The target, a type II secretion system lipoprotein from Gammaproteobacteria: MLAQSSGTTVKMTIISEAGTQTTQTPDAFLTSYQRQMCADPTVKLMITEGINYSITINDTRTGNQYQRKLDRTTCGIVKA

The starting design, a minibinder of 67 residues: SEEETVRELDRIIDEAIASGVTPEGADAVVDELISVLEKNGFDFPNVHDLMVLEVAIGKLLKKIKKN

Modelled complex:
């Protein structure tokens, strides 16, 4: 697992080799991750202040790459 | 406990900011955050544990931007 920063973007790269990172498919894992991150009040505040998140899973077994970006639009952040 | 671990992450971030960490040096701080979490039993296939790390990195970047 590799975590990097670029300006205001938090980049996370996960290398999935034999499915040892999780028992879920990469897509199911990323959907759960997005849901939990977007619901967290601290993450919401950070996104509102200009931080964005990018997570990529590189599945070496298939060569497939799965990516999610979390920003105001993708998290559906609406001021109440 | 998770709470104590998160406070340790916050201390590491604040110390790095106080010493004038640059965007180029941020990756070393991130590596330290990861190391502390792993030493405290965090497991990054677990979505919650990953979120704890992501929040900490976001805090770091926000504070670097402000300074």
């Amino acid at each position: 697992m590799l975590a990097q920063s670029s300006g205001t973007t938090v980049k996370m790269t996960i290398i999935s080799e034999a499915g040892t990172q999780t028992t879920q498919t990469p897509d199911a894992f990323l959907t759960s991750y997005q849901r939990q991150m977007c619901a967290d009040p601290t993450v919401k505040l950070m996104i509102t202040e200009g931080i964005n998140y990018s997570i990529t899973i590189n599945d070496t077994r298939t060569g497939n790459q799965y990516q999610r970006k979390l920003d105001r639009t993708t998290c559906g952040i609406v001021k109440a | 406990s998770e709470e104590e671990t998160v406070r340790e992450l916050d201390r590491i971030i604040d110390e790095a900011i106080a010493s004038g960490v640059t965007p180029e040096g941020a990756d070393a701080v991130v590596d330290e955050l990861i190391s502390v979490l792993e030493k405290n039993g965090f497991d990054f296939p677990n979505v919650h544990d990953l979120m704890v790390l992501e929040v900490a990195i976001g805090k770091l970047l926000k504070k670097i931007k402000k300074n």

The site combined strands and helices of the target. The strands supplied small and polar residues near the N-terminus (A3, Q4 and S5), along with V10, M12 and Y53. The helices supplied an aromatic and methionine-rich surface that included F29, Y33, M37 and M46, as well as the charged E49. The starting binder lay across this site mainly through helix 3, with a few contacts from helix 2 and the loop between them. All structures and binding effects here were computed from modelled interfaces, not measured.

The predicted outcome of the first substitution, K62→L in helix 3, was a gain in binding to the target. The lysine had formed a salt bridge with target E49. Leucine gave up that charge pairing but stayed against E49 and also reached target M46 and I51, which suggests that covering this hydrophobic patch was worth more than the salt bridge. Elsewhere, binder D27 gained a hydrogen bond to target S5, and binder L61 lost contact with target V10. This design became the running best.

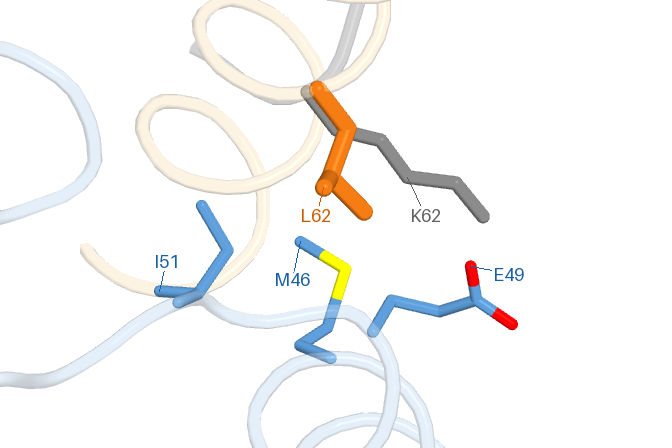
K62→L, with the old side chain in gray, the new one in orange, and target M46, E49 and I51 in blue. Throughout, dashed lines are the polar contacts of just the one model drawn; the text follows the consensus of the predictions, so the two can differ.

With K59→S on the binder, predicted affinity roughly matched the running best. This helix 3 lysine had rested against target M46, which the shorter serine only grazed. The contact was apparently worth little, and the substitution was not kept.

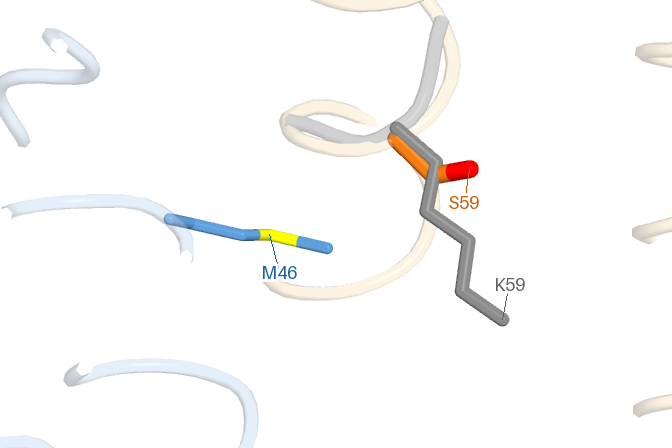
K59→S beside target M46.

All told, the G58→I + L61→Y variant was expected to bind the target about as well as the running best. In helix 3, isoleucine settled against target T42, M46 and Y53, where glycine had made only faint contacts. Tyrosine kept leucine's contact with target S5 but exchanged T8 and I51 for V10. Among other shifts, binder E54 gained a hydrogen bond to target Y53, while binder D27 lost its bonds to target S5. Gains and losses may have cancelled, and neither substitution was carried forward.

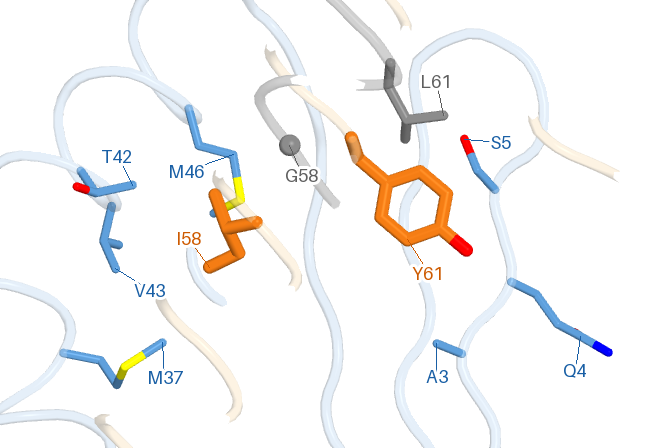
G58→I + L61→Y among target residues including S5, T42, V43 and M46.

The modelled effect of L50→W + E54→F on affinity was detrimental. Both helix 3 positions gained contacts: tryptophan added target I14 and I55 to leucine's F29 and Y33, and phenylalanine added target I55 to glutamate's M12, Y33, M37 and Y53. Phenylalanine could not, however, keep the side-chain hydrogen bond to target Y33. That loss, or crowding by two large rings, could explain the result. The pair was set aside.

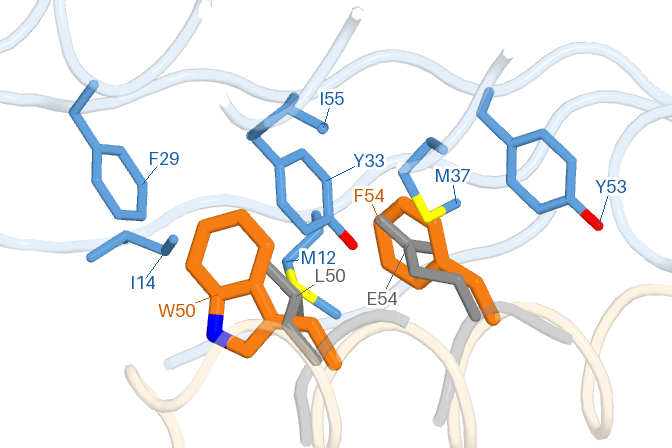
L50→W + E54→F with target M12, I14, F29, Y33, M37, Y53 and I55.

The computed outcome of L53→M was no real change in binding. In this helix 3 position, methionine lay against target M1 and M12 just as leucine had. One medium-sized hydrophobic side chain seemed to serve as well as the other, and the running best kept its leucine.

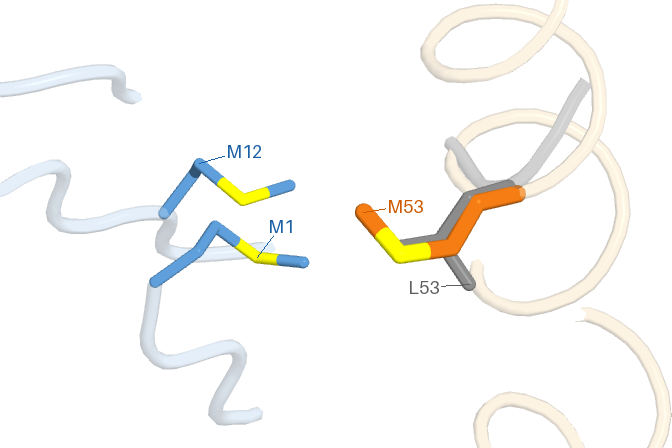
L53→M next to target M1 and M12.

With H48→F + V55→G on the binder, predicted affinity decreased relative to the running best. Phenylalanine reached target Q36, whereas histidine had no consistent partner. Valine had brushed target T42, V43, M46 and Y53, and glycine retained only the faint touch on T42. The backbone hydrogen bond between binder E54 and target Y53 also disappeared. Glycine tends to destabilize helices and may have loosened this part of helix 3, though its effect could not be separated from the phenylalanine's. Both were dropped.

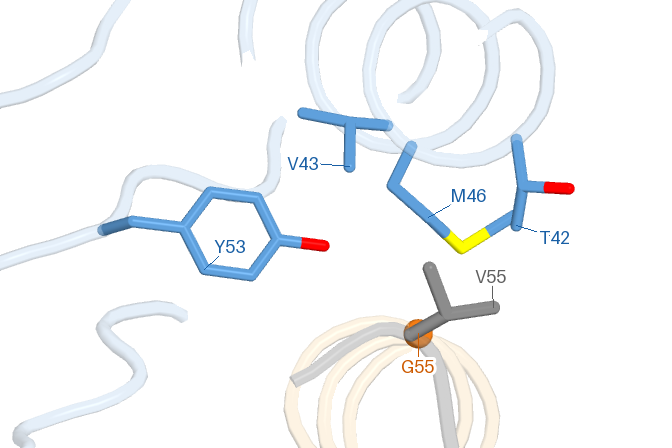
V55→G near target T42, V43, M46 and Y53.

All told, the E54→S variant was predicted to bind the target far more strongly. Glutamate had sat among target M12, Y33, M37 and Y53, a largely hydrophobic setting for a charged group. Serine no longer pressed against M12 or Y33, but it kept the contacts with M37 and Y53, the hydrogen bond to Y33 and the backbone hydrogen bond to Y53. Nearby, binder M51 gained contact with target Y33, and binder V47 shifted from target Q36 to S32.

Stripping water from a carboxylate is costly, so a likely explanation is that serine supplied the same hydrogen bonding without burying a charge, and in less space. This design became the running best, carrying K62→L + E54→S.

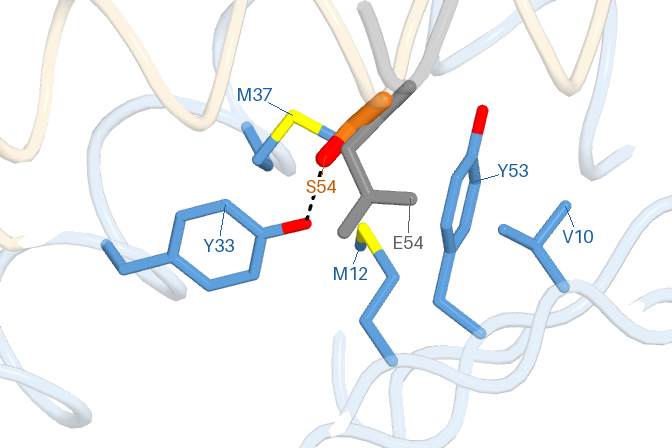
E54→S among target V10, M12, Y33, M37 and Y53.

Essentially no effect on affinity was expected from K59→S when it was tried on this new background. Lysine and serine each made only glancing contact with target M46. As before, the position seemed to contribute little, and the lysine stayed.

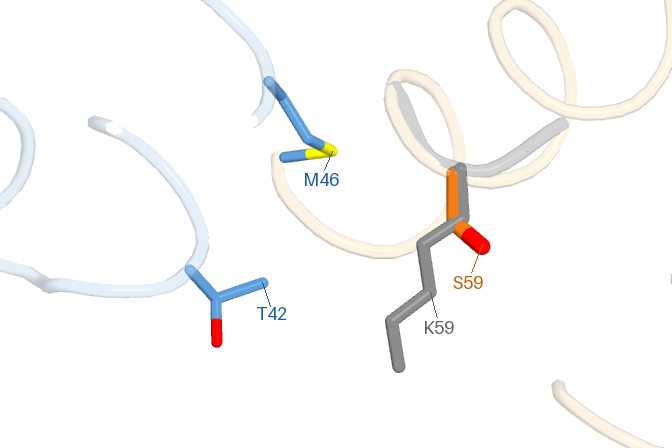
K59→S with target T42 and M46.

The predicted outcome of V30→I, in helix 2, was a gain in binding. Valine had rested on target A3, and isoleucine, one carbon larger, covered both A3 and Q4. It probably filled a little spare room against the strand. Although binder L50 lost its contact with target M12, this design became the running best.

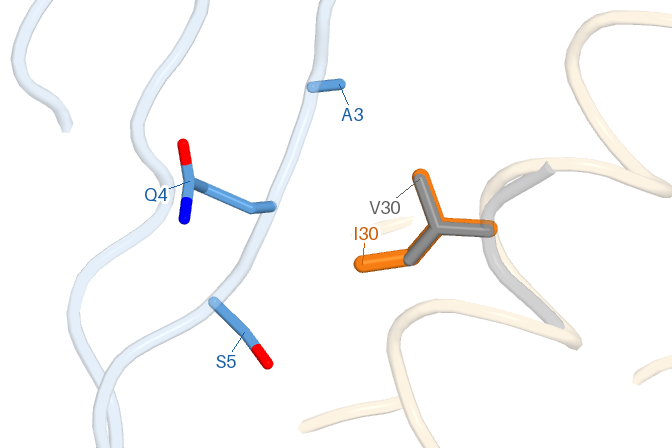
V30→I against target A3, Q4 and S5.

With D27→Y on the binder, modelled affinity fell relative to the running best. From helix 2, aspartate had leaned on target Q4 and hydrogen-bonded to both the backbone and the side chain of target S5. Tyrosine found no lasting contact. The short carboxylate appeared well suited to those polar groups, and the return of binder L50 to target M12 did not make up for losing it. D27 was retained.

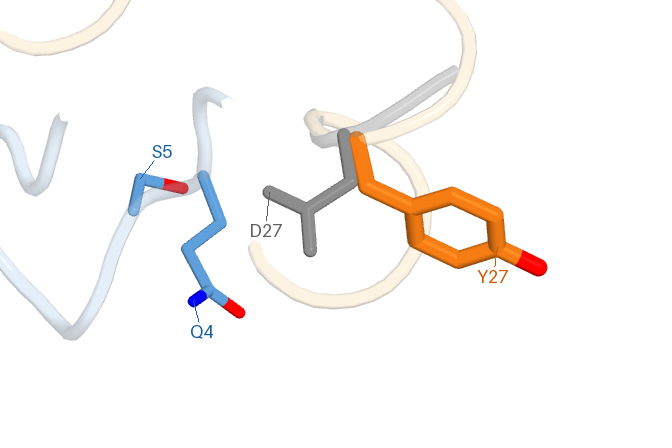
D27→Y beside target Q4 and S5.

Overall, the D31→K variant was predicted to bind the target much as the running best did. This helix 2 aspartate had only skimmed target A3, and lysine made no stable contact. Even a charge reversal was tolerated, presumably because the position lay at the fringe of the interface. It was not carried forward.

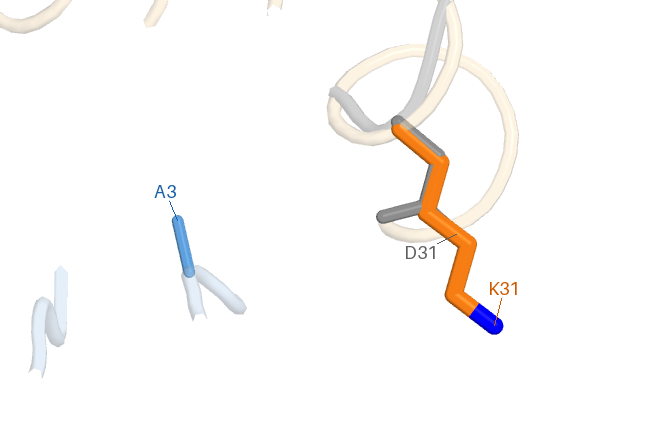
D31→K near target A3.

The computed effect of P23→F + P45→G on affinity was beneficial. In helix 2, P23 had scarcely reached target S5, whereas phenylalanine lay against G7 and T8 in a target loop. At binder loop position 45, proline and glycine alike only grazed target F29. Binder L50, S54 and K65 also gained packing with target M12, Y33 and T8, respectively. The new ring contact was the more visible change, but a freer loop might also have helped helix 3 settle, and neither substitution was tried alone. Both joined the running best.

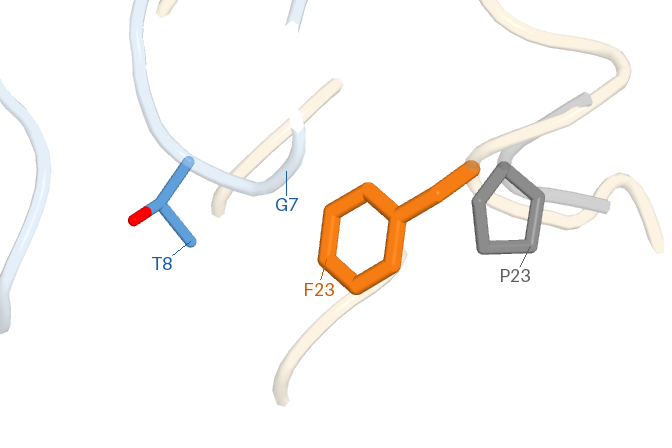
P23→F beside target G7 and T8.

The predicted outcome of I30→W was a large loss of binding. Tryptophan kept isoleucine's contacts with target A3 and Q4 and added S5 and V10, so touching more of the target did not ensure a better fit. Taken with the valine result, this suggested a space that could hold one extra carbon but could not take an indole ring without strain. Isoleucine stayed.

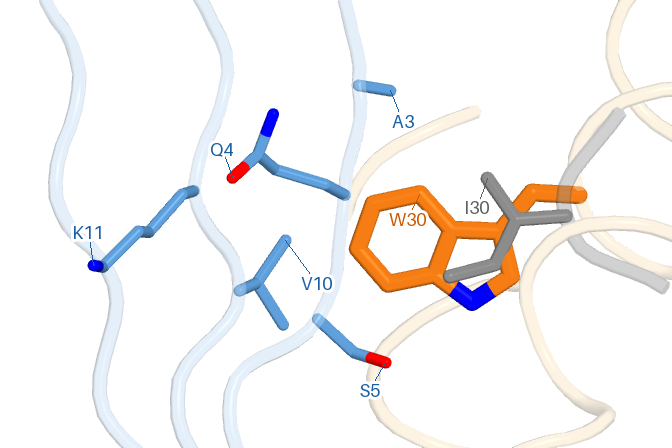
I30→W with target A3, Q4, S5, V10 and K11.

With A26→T + V47→L on the binder, expected affinity was about level with the running best. In helix 2, threonine formed a hydrogen bond to target S5, which alanine had hardly touched. In helix 3, leucine added target Q36 to valine's F29, S32 and Y33. Meanwhile, binder D27 lost its hold on target Q4 and S5, so the design may simply have traded one way of engaging the strand for another. Neither substitution was kept.

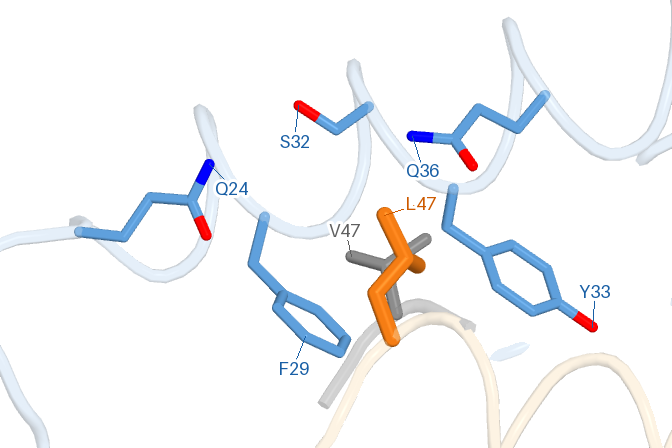
V47→L among target Q24, F29, S32, Y33 and Q36.

All told, the L61→S variant was modelled as binding the target more weakly. This helix 3 leucine had covered target S5, T8 and V10, and serine replaced that packing with a hydrogen bond to S5. Binder D27 lost its bond to the side chain of that same S5, and binder F23 lost contact with target T8. Despite some new packing elsewhere, a small polar residue seemed a poor replacement for hydrophobic bulk here, and L61 remained.

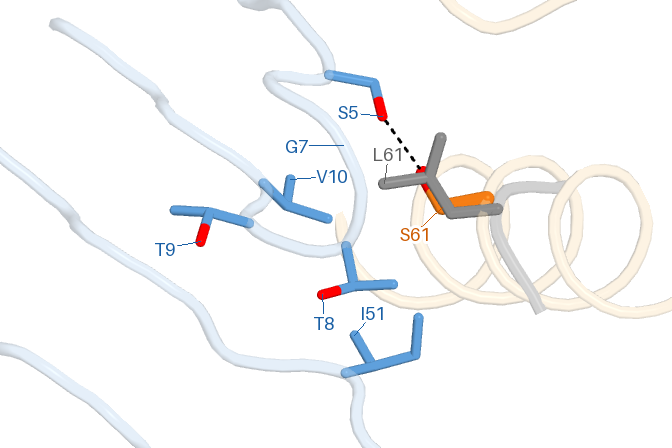
L61→S with target S5, G7, T8, T9, V10 and I51.

The predicted effect of D27→L + S54→L on affinity was strongly detrimental. Leucine at binder position 27 lost the hydrogen bonds to target S5 and only brushed A3 and Q4. Leucine at position 54 added contact with target M12 and kept the backbone bond to Y53, but lost the hydrogen bond to Y33. Removing polar anchors from both helices at once probably caused the drop, though the share of each was unresolved. The pair was discarded.

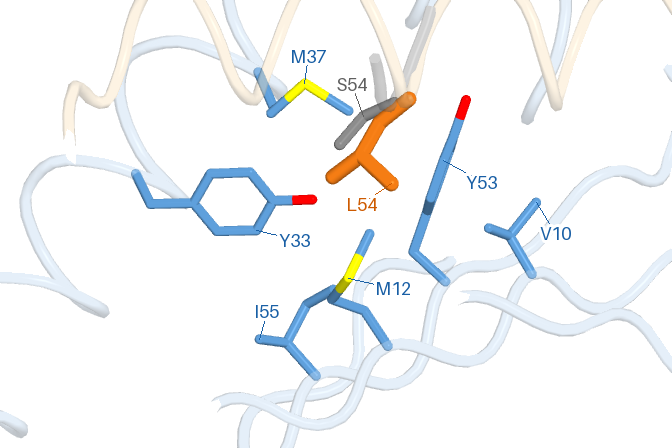
S54→L among target V10, M12, Y33, M37, Y53 and I55.

The best design overall carried P23→F + V30→I + P45→G + E54→S + K62→L. Its interface was modelled with confidence, and it was predicted to bind far more strongly than the start.

Its sequence: SEEETVRELDRIIDEAIASGVTFEGADAVIDELISVLEKNGFDFGNVHDLMVLSVAIGKLLLKIKKN

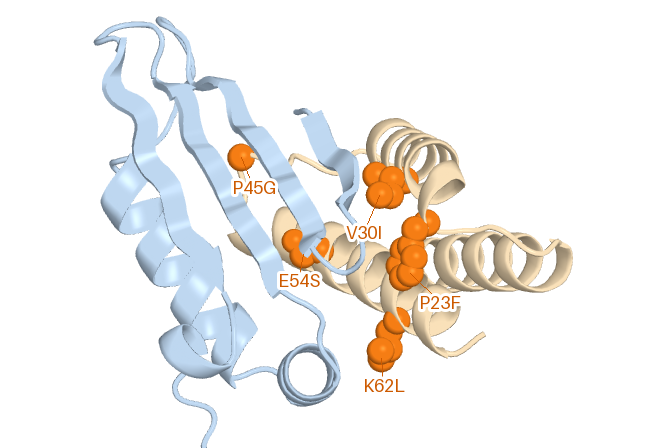
The whole final complex, with the target in pale blue, the binder in pale orange, and side chains that differ from the start as orange spheres.

For this target, the predictions favored a mostly hydrophobic face on binder helix 3. V47, L50 and M51 covered the region around target F29, Y33 and M37, I57 and L61 met target V10, and leucine at 62 suited the patch at target M46 and I51 better than lysine did. Within that face, position 54 did best with a small, neutral side chain able to hydrogen-bond to target Y33. Charge had a place at the end of the helix, where binder K66 paired with target E49.

On helix 2, the predictions favored aspartate at 27 to hydrogen-bond with target S5, and a medium-sized branched side chain, isoleucine, at 30. Phenylalanine at 23, against target G7 and T8, was favored together with glycine at 45. Binder positions 31, 53 and 59 were indifferent to the substitutions tried. The changes to avoid were an oversized ring at 30, a small polar residue at 61, and the loss of D27's hydrogen bonds with nothing in their place. On the less direct evidence of paired substitutions, the predictions also disfavored bulky hydrophobic residues at 54 and glycine at 55.